# A nanobody interface on testis-expressed protein 101

This site on testis-expressed protein 101 offers a binder little hydrophobic surface. A tyrosine, a leucine and an alanine lie among strands and loops rich in amide, hydroxyl and charged groups, which need new partners if they are buried away from water.

Target sequence: MGACRIQYVLLIFLLIASRWTLVQNTYCQVSQTLSLEDDPGRTFNWTSKAEQCNPGELCQETVLLIKADGTRTVVLASKSCVSQGGEAVTFIQYTAPPGLVAISYSNYCNDSLCNNKDSLASVWRVPETTATSNMSGTRHCPTCVALGSCSSAPSMPCANGTTQCYQGRLEFSGGGMDATVQVKGCTTTIGCRLMAMIDSVGPMTVKETCSYQSFLQPRKAEIGASQMPTSLWVLELLFPLLLLPLTHFP

Starting nanobody: EVQLVESGGGLVQPGGSLTLSCAASGSISSFLLMAWYRQAPGKKRELVAEIRSDGSTKYMDSVKGRFTISRDNAKNSVYLQMNSLRAEDTAVYYCAAISRIGPGTGELHWGQGTLVTVSS

Binding was never measured, and all structures and outcomes described here are computed predictions. Numbering is sequential along each chain and follows no antibody scheme. At each step, a script made swaps in the parent, meaning the best design up to that point.

## CDR2 and the interface margins

Step 1 made R52N in CDR2, where Arg52 hydrogen-bonded to the target's Gln24 and Asn25 backbone and lay against its Tyr27. The swap was computed to be unfavorable, and the parent was kept. No reliable pose emerged, perhaps because asparagine is too short to span those partners.

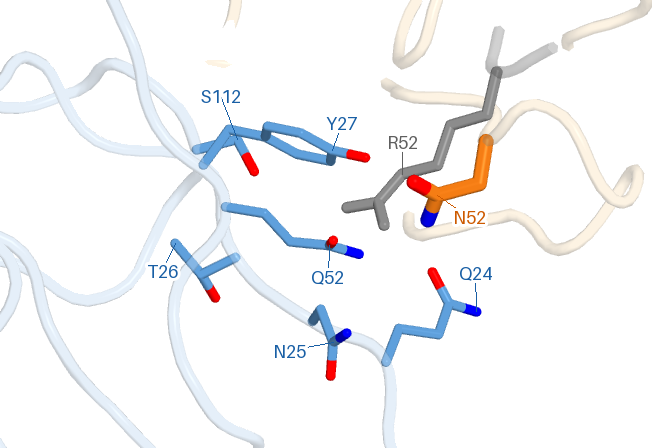
R52N, with the old side chain gray, the new one orange, and target residues including Gln24, Asn25 and Tyr27 blue. These views use one predicted model apiece and draw its polar contacts as dashes; the text counts only contacts that most of the models share.

Step 2 combined S30N in CDR1 with I101T in CDR3, replacing residues that had no consistent contact with the target. The predicted effect was positive, and both swaps were carried forward. Neither new residue engaged the target steadily, although binder Thr105 now rested against target Glu51. The contacts do not clearly explain the gain or show which swap mattered.

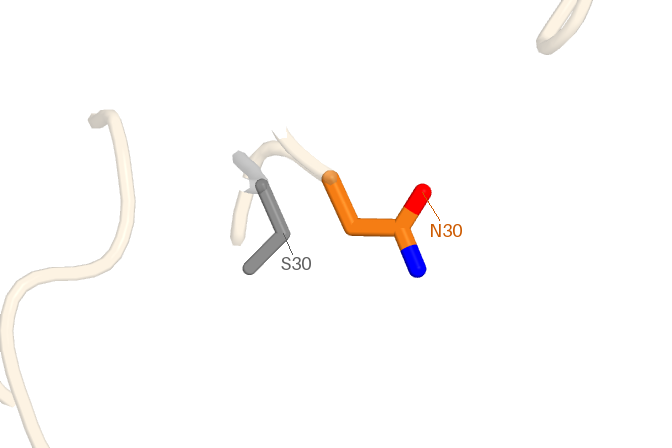
S30N, with no target residue near enough to be drawn.

Step 3 applied R52N to the new parent, whose Arg52 touched the target's Gln24 and Tyr27 and bonded to its Asn25 backbone. This was predicted to be strongly deleterious and was dropped. The nanobody could not be placed with confidence, again suggesting a need for arginine's reach and hydrogen-bond donors.

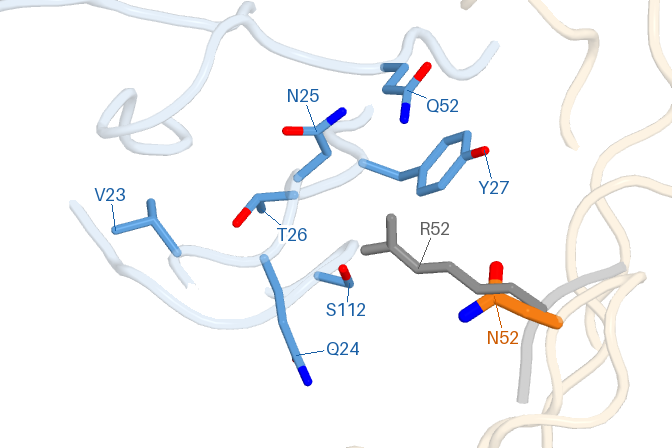
R52N near target Val23, Gln24, Asn25 and Tyr27.

## CDR3 along the target strand

Step 4 introduced L108Y, where binder Leu108 contacted target Gln29 and Leu113. The modelled interface deteriorated sharply, so leucine stayed. There was no dependable pose to inspect, but a rigid aromatic ring may be too bulky for this space.

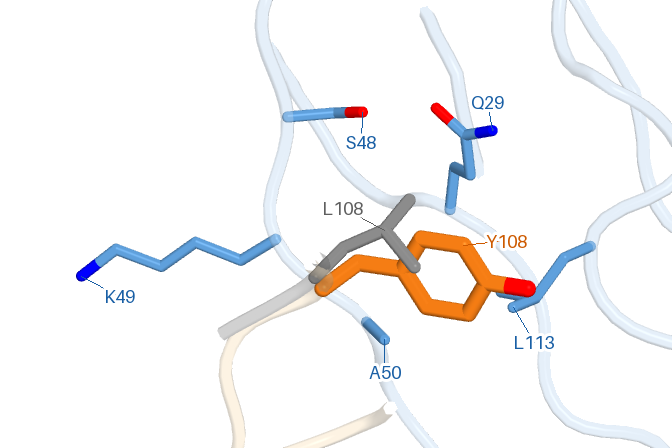
L108Y overlaid on the parent's pose, near target Gln29, Lys49, Ala50 and Leu113.

Step 5 made G104R at a binder glycine that paired backbone to backbone with target Gln52. The swap was predicted to be beneficial and entered the parent. Arg104 kept that pairing, lay along target Gln52, and added hydrogen bonds to the target's Asn54 and its backbone at Gln52 and Cys53. Binder Glu107 gained a salt bridge to target Lys49, while binder Arg52 lost touch with target Gln24. A long polar side chain probably covers surface that glycine leaves bare.

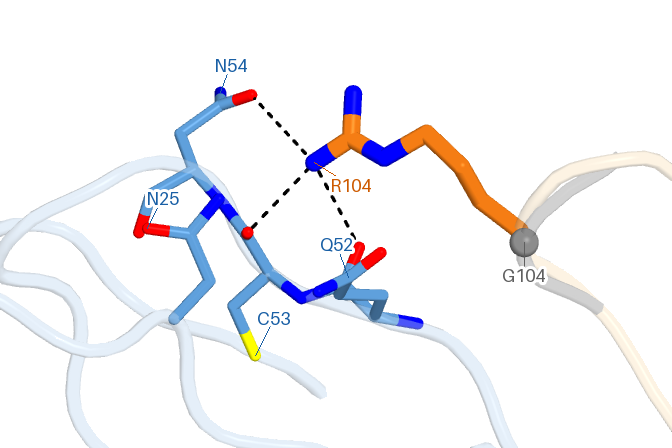
G104R beside target Asn25, Gln52, Cys53 and Asn54.

## The hydrophobic patch and its polar rim

Step 6 tried I98M in CDR3, where Ile98 nestled among target Tyr27, Ala50 and Leu113. The predicted effect was strongly negative, and the swap was discarded. No convincing pose was found. Methionine is also hydrophobic, so the compact, branched shape of isoleucine may be what counts.

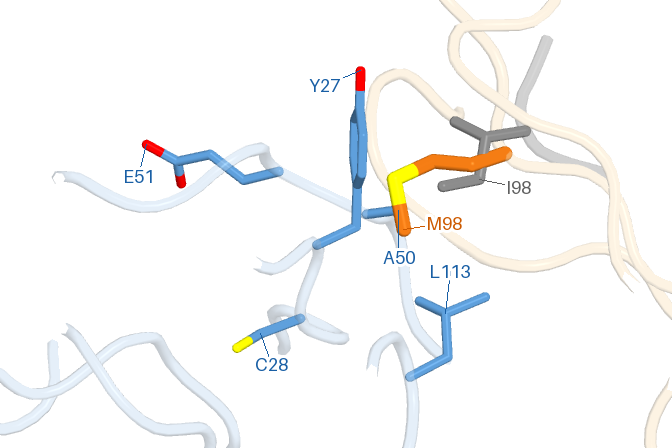
I98M superimposed on the parent's pose, among target Tyr27, Ala50 and Leu113.

Step 7 paired R52F with I98L. Binder Arg52 had met the target's Asn25 backbone and Tyr27, and Ile98 its Tyr27, Ala50 and Leu113. Computed to be highly unfavorable, the pair was set aside. Phe52 touched target Gln24 and Tyr27 without the backbone bond, and Leu98 kept target Tyr27 and Ala50 but missed Leu113. Binder Asp54 gained a hydrogen bond to target Gln24, but the salt bridges from binder Lys58 and Glu107 to target Asp111 and Lys49 disappeared. Either swap could be responsible.

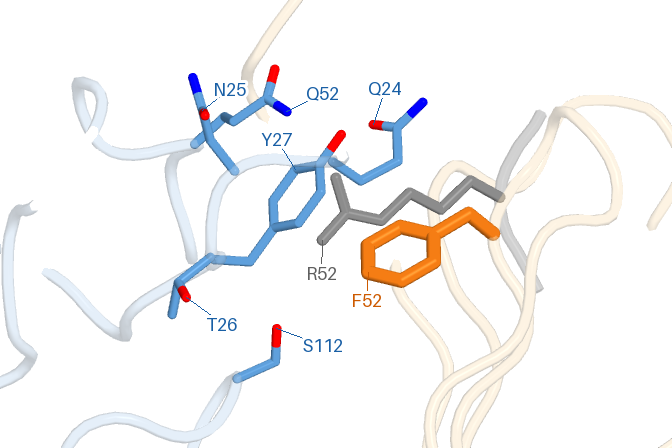
R52F facing target Gln24, Asn25 and Tyr27.

Step 8 made E50Q in CDR2, where Glu50 hydrogen-bonded to target Ser112. The modelled interface deteriorated greatly, and glutamate was retained. The variant had no trustworthy pose. Since the two side chains are similar in size, the carboxylate's charge or its strength as an acceptor probably matters.

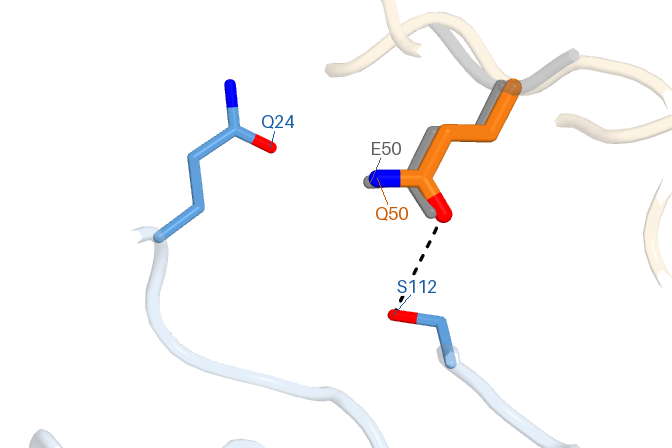
E50Q with target Gln24 and Ser112.

Step 9 introduced I98N at the binder isoleucine touching target Tyr27, Ala50 and Leu113. It was predicted to be severely deleterious and was not kept. The pose was uncertain, but an amide would plausibly lose water here without finding good polar partners.

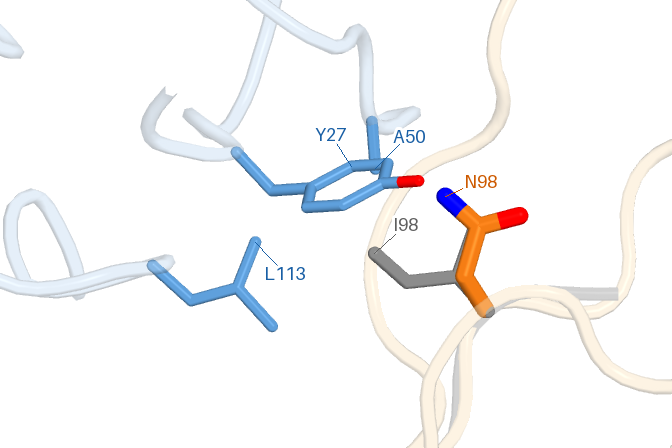
I98N laid onto the parent's pose, with target Tyr27, Ala50 and Leu113.

Step 10 made L108V in CDR3, where this parent's Leu108 touched target Gln29. The modelled interface improved, and the variant became the parent. Val108 settled against target Lys49, Ala50 and Leu113, and the binder's framework residues Arg45 and Trp110 packed against target Asn116. The salt bridge from binder Glu107 to target Lys49 was lost. A smaller side chain may have let the surfaces sit closer together.

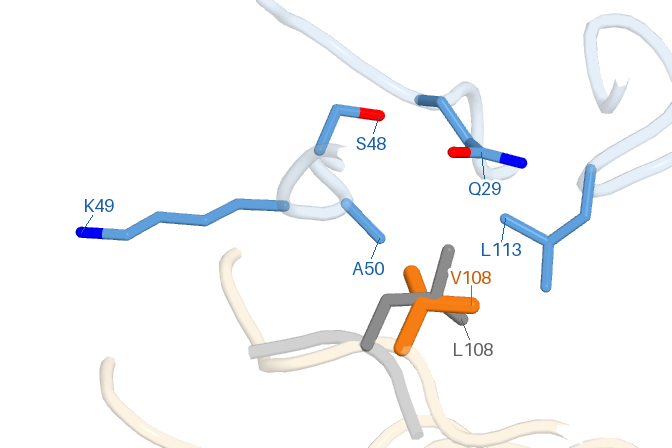
L108V among target Gln29, Lys49, Ala50 and Leu113.

Step 11 combined K58Y and I98Y, replacing the CDR2 lysine that bridged to target Asp111 and the isoleucine against target Tyr27, Ala50 and Leu113. The predicted effect was strongly negative, leaving the parent unchanged. No reliable complex was obtained. Loss of the charge pair, crowding of the patch, or both could account for this.

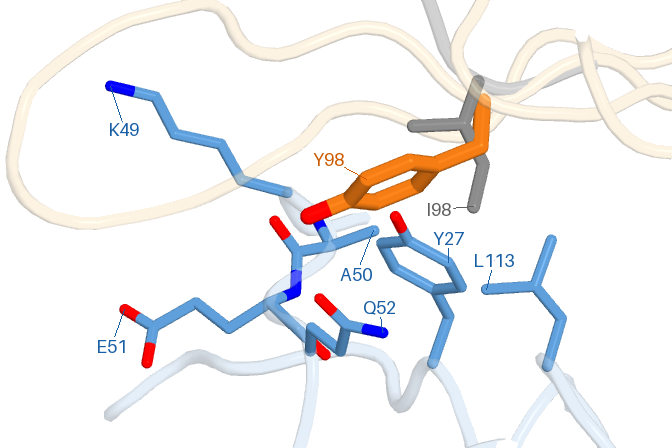
I98Y overlaid on the parent's pose, near target Tyr27, Ala50 and Leu113.

## CDR1 and the neighboring loops

Step 12 joined L32D in CDR1 to R52L. Binder Leu32 and Arg52 both leaned on target Tyr27, and the arginine also reached the target's Gln24 and Asn25 backbone. The combination was computed to be very unfavorable and was dropped. It gave no confident placement. A charge beside the aromatic ring and the loss of arginine's donors are both possible causes.

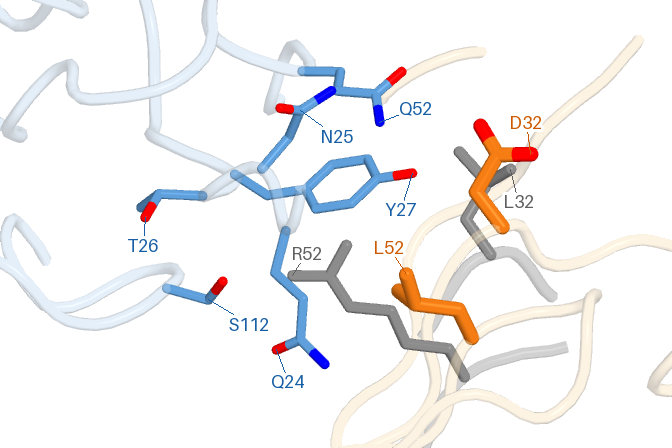
R52L and L32D around target Gln24, Asn25 and Tyr27.

Step 13 made R52K and R104G. Binder Arg52 had contacted target Gln24, Asn25 and Tyr27, and binder Arg104 had engaged target Gln52, Cys53 and Asn54. The modelled interface deteriorated, and the parent stood. Lys52 kept only the bond to the target's Asn25 backbone, and Gly104 only the backbone pairing with its Gln52. Binder Arg45 lost its backbone bond to target Asn116, and binder Thr105 left target Glu51. Reduced packing at either swapped position may have contributed.

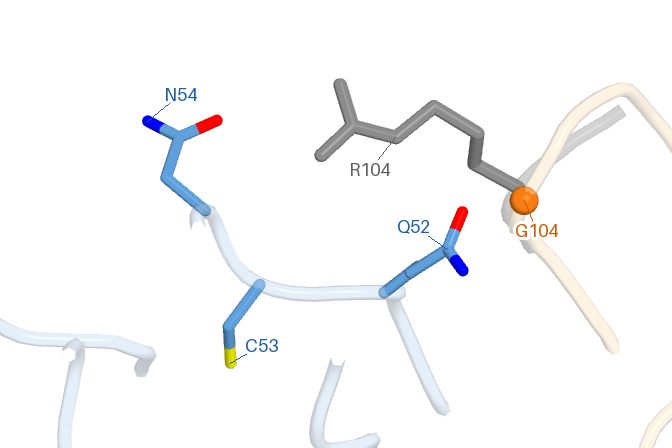
R104G beside target Gln52, Cys53 and Asn54.

Step 14 tried R104Q at the CDR3 arginine that spanned target Gln52, Cys53 and Asn54. The swap was predicted to be neutral, and arginine stayed. Gln104 preserved the backbone pairing and packing with target Gln52 but lacked the other hydrogen bonds. This suggests that arginine's advantage over glycine came mainly from packing.

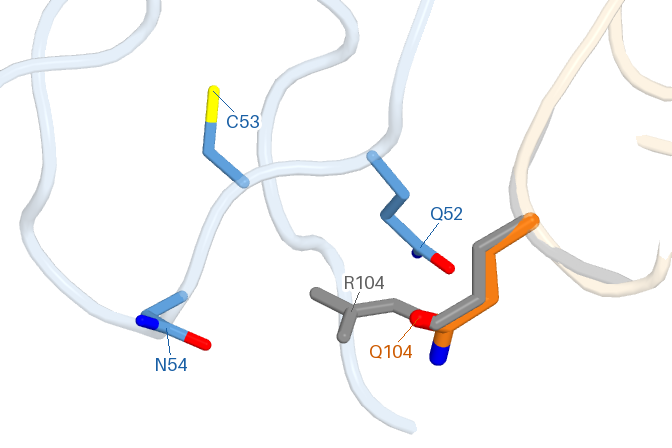
R104Q beside target Gln52, Cys53 and Asn54.

Step 15 made L32P, where binder Leu32 rested on target Tyr27. The predicted effect was negligible, and the parent was kept. Pro32 still touched the ring, so a compact nonpolar residue appears sufficient.

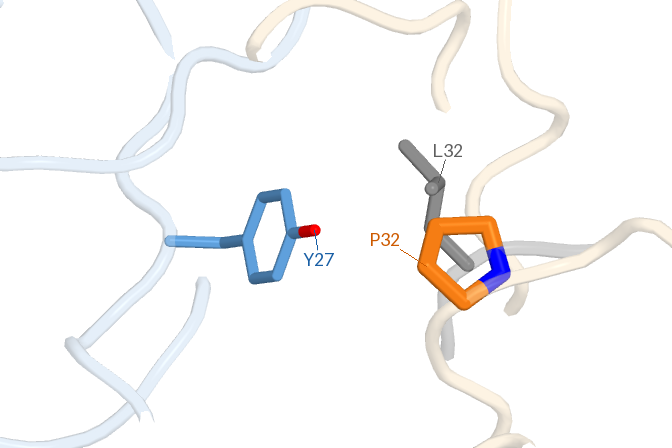
L32P next to target Tyr27.

Step 16 introduced L32M at the same contact with target Tyr27. It was computed to be highly unfavorable and was not adopted. Met32 still met the ring, but binder Arg104 lost its hydrogen bonds to the target's Gln52 backbone, and binder Arg45 lost its backbone bond to target Asn116. The longer side chain may have shifted the whole nanobody.

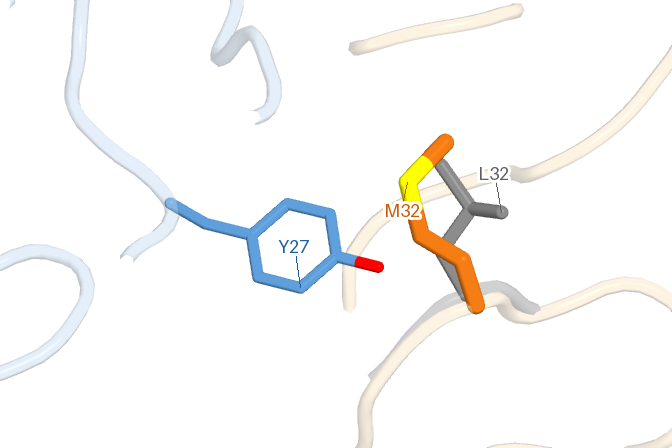
L32M next to target Tyr27.

## The whole interface

The best design came from step 10 and carried S30N, I101T, G104R and L108V. Its modelled interface was greatly improved over the start and was predicted with confidence.

Final nanobody: EVQLVESGGGLVQPGGSLTLSCAASGSISNFLLMAWYRQAPGKKRELVAEIRSDGSTKYMDSVKGRFTISRDNAKNSVYLQMNSLRAEDTAVYYCAAISRTGPRTGEVHWGQGTLVTVSS

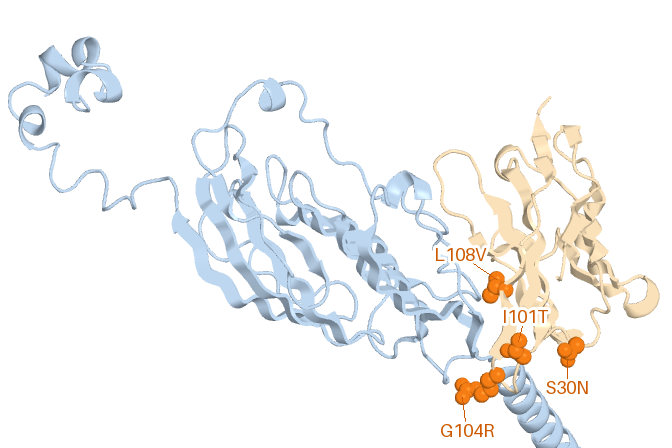
The final complex, with the target pale blue, the binder pale orange, and side chains that differ from the start as orange spheres.

The predictions favor compact nonpolar side chains over the target's Tyr27, Ala50 and Leu113. On the binder, that means isoleucine at 98, valine at 108, and leucine or proline at 32. They also favor a CDR3 that pairs its backbone at 104 and 106 with target Gln52 and Ala50, with arginine or glutamine at 104 lying along target Gln52.

Around that patch, the favored design keeps binder Arg52 across target Gln24, Asn25 and Tyr27, and binder Glu50 on target Ser112. Binder Lys58 pairs with target Asp111, and the framework's Tyr37, Arg45, Leu47 and Trp110 meet the target loop from Asp111 to Asn116, though none of these was tested alone.

In the binder, the predictions argue against methionine at 32 or 98, asparagine at 52 or 98, tyrosine at 108, and glutamine at 50. The other replacements at 52 and 98 also fared poorly, but were seen only alongside another swap.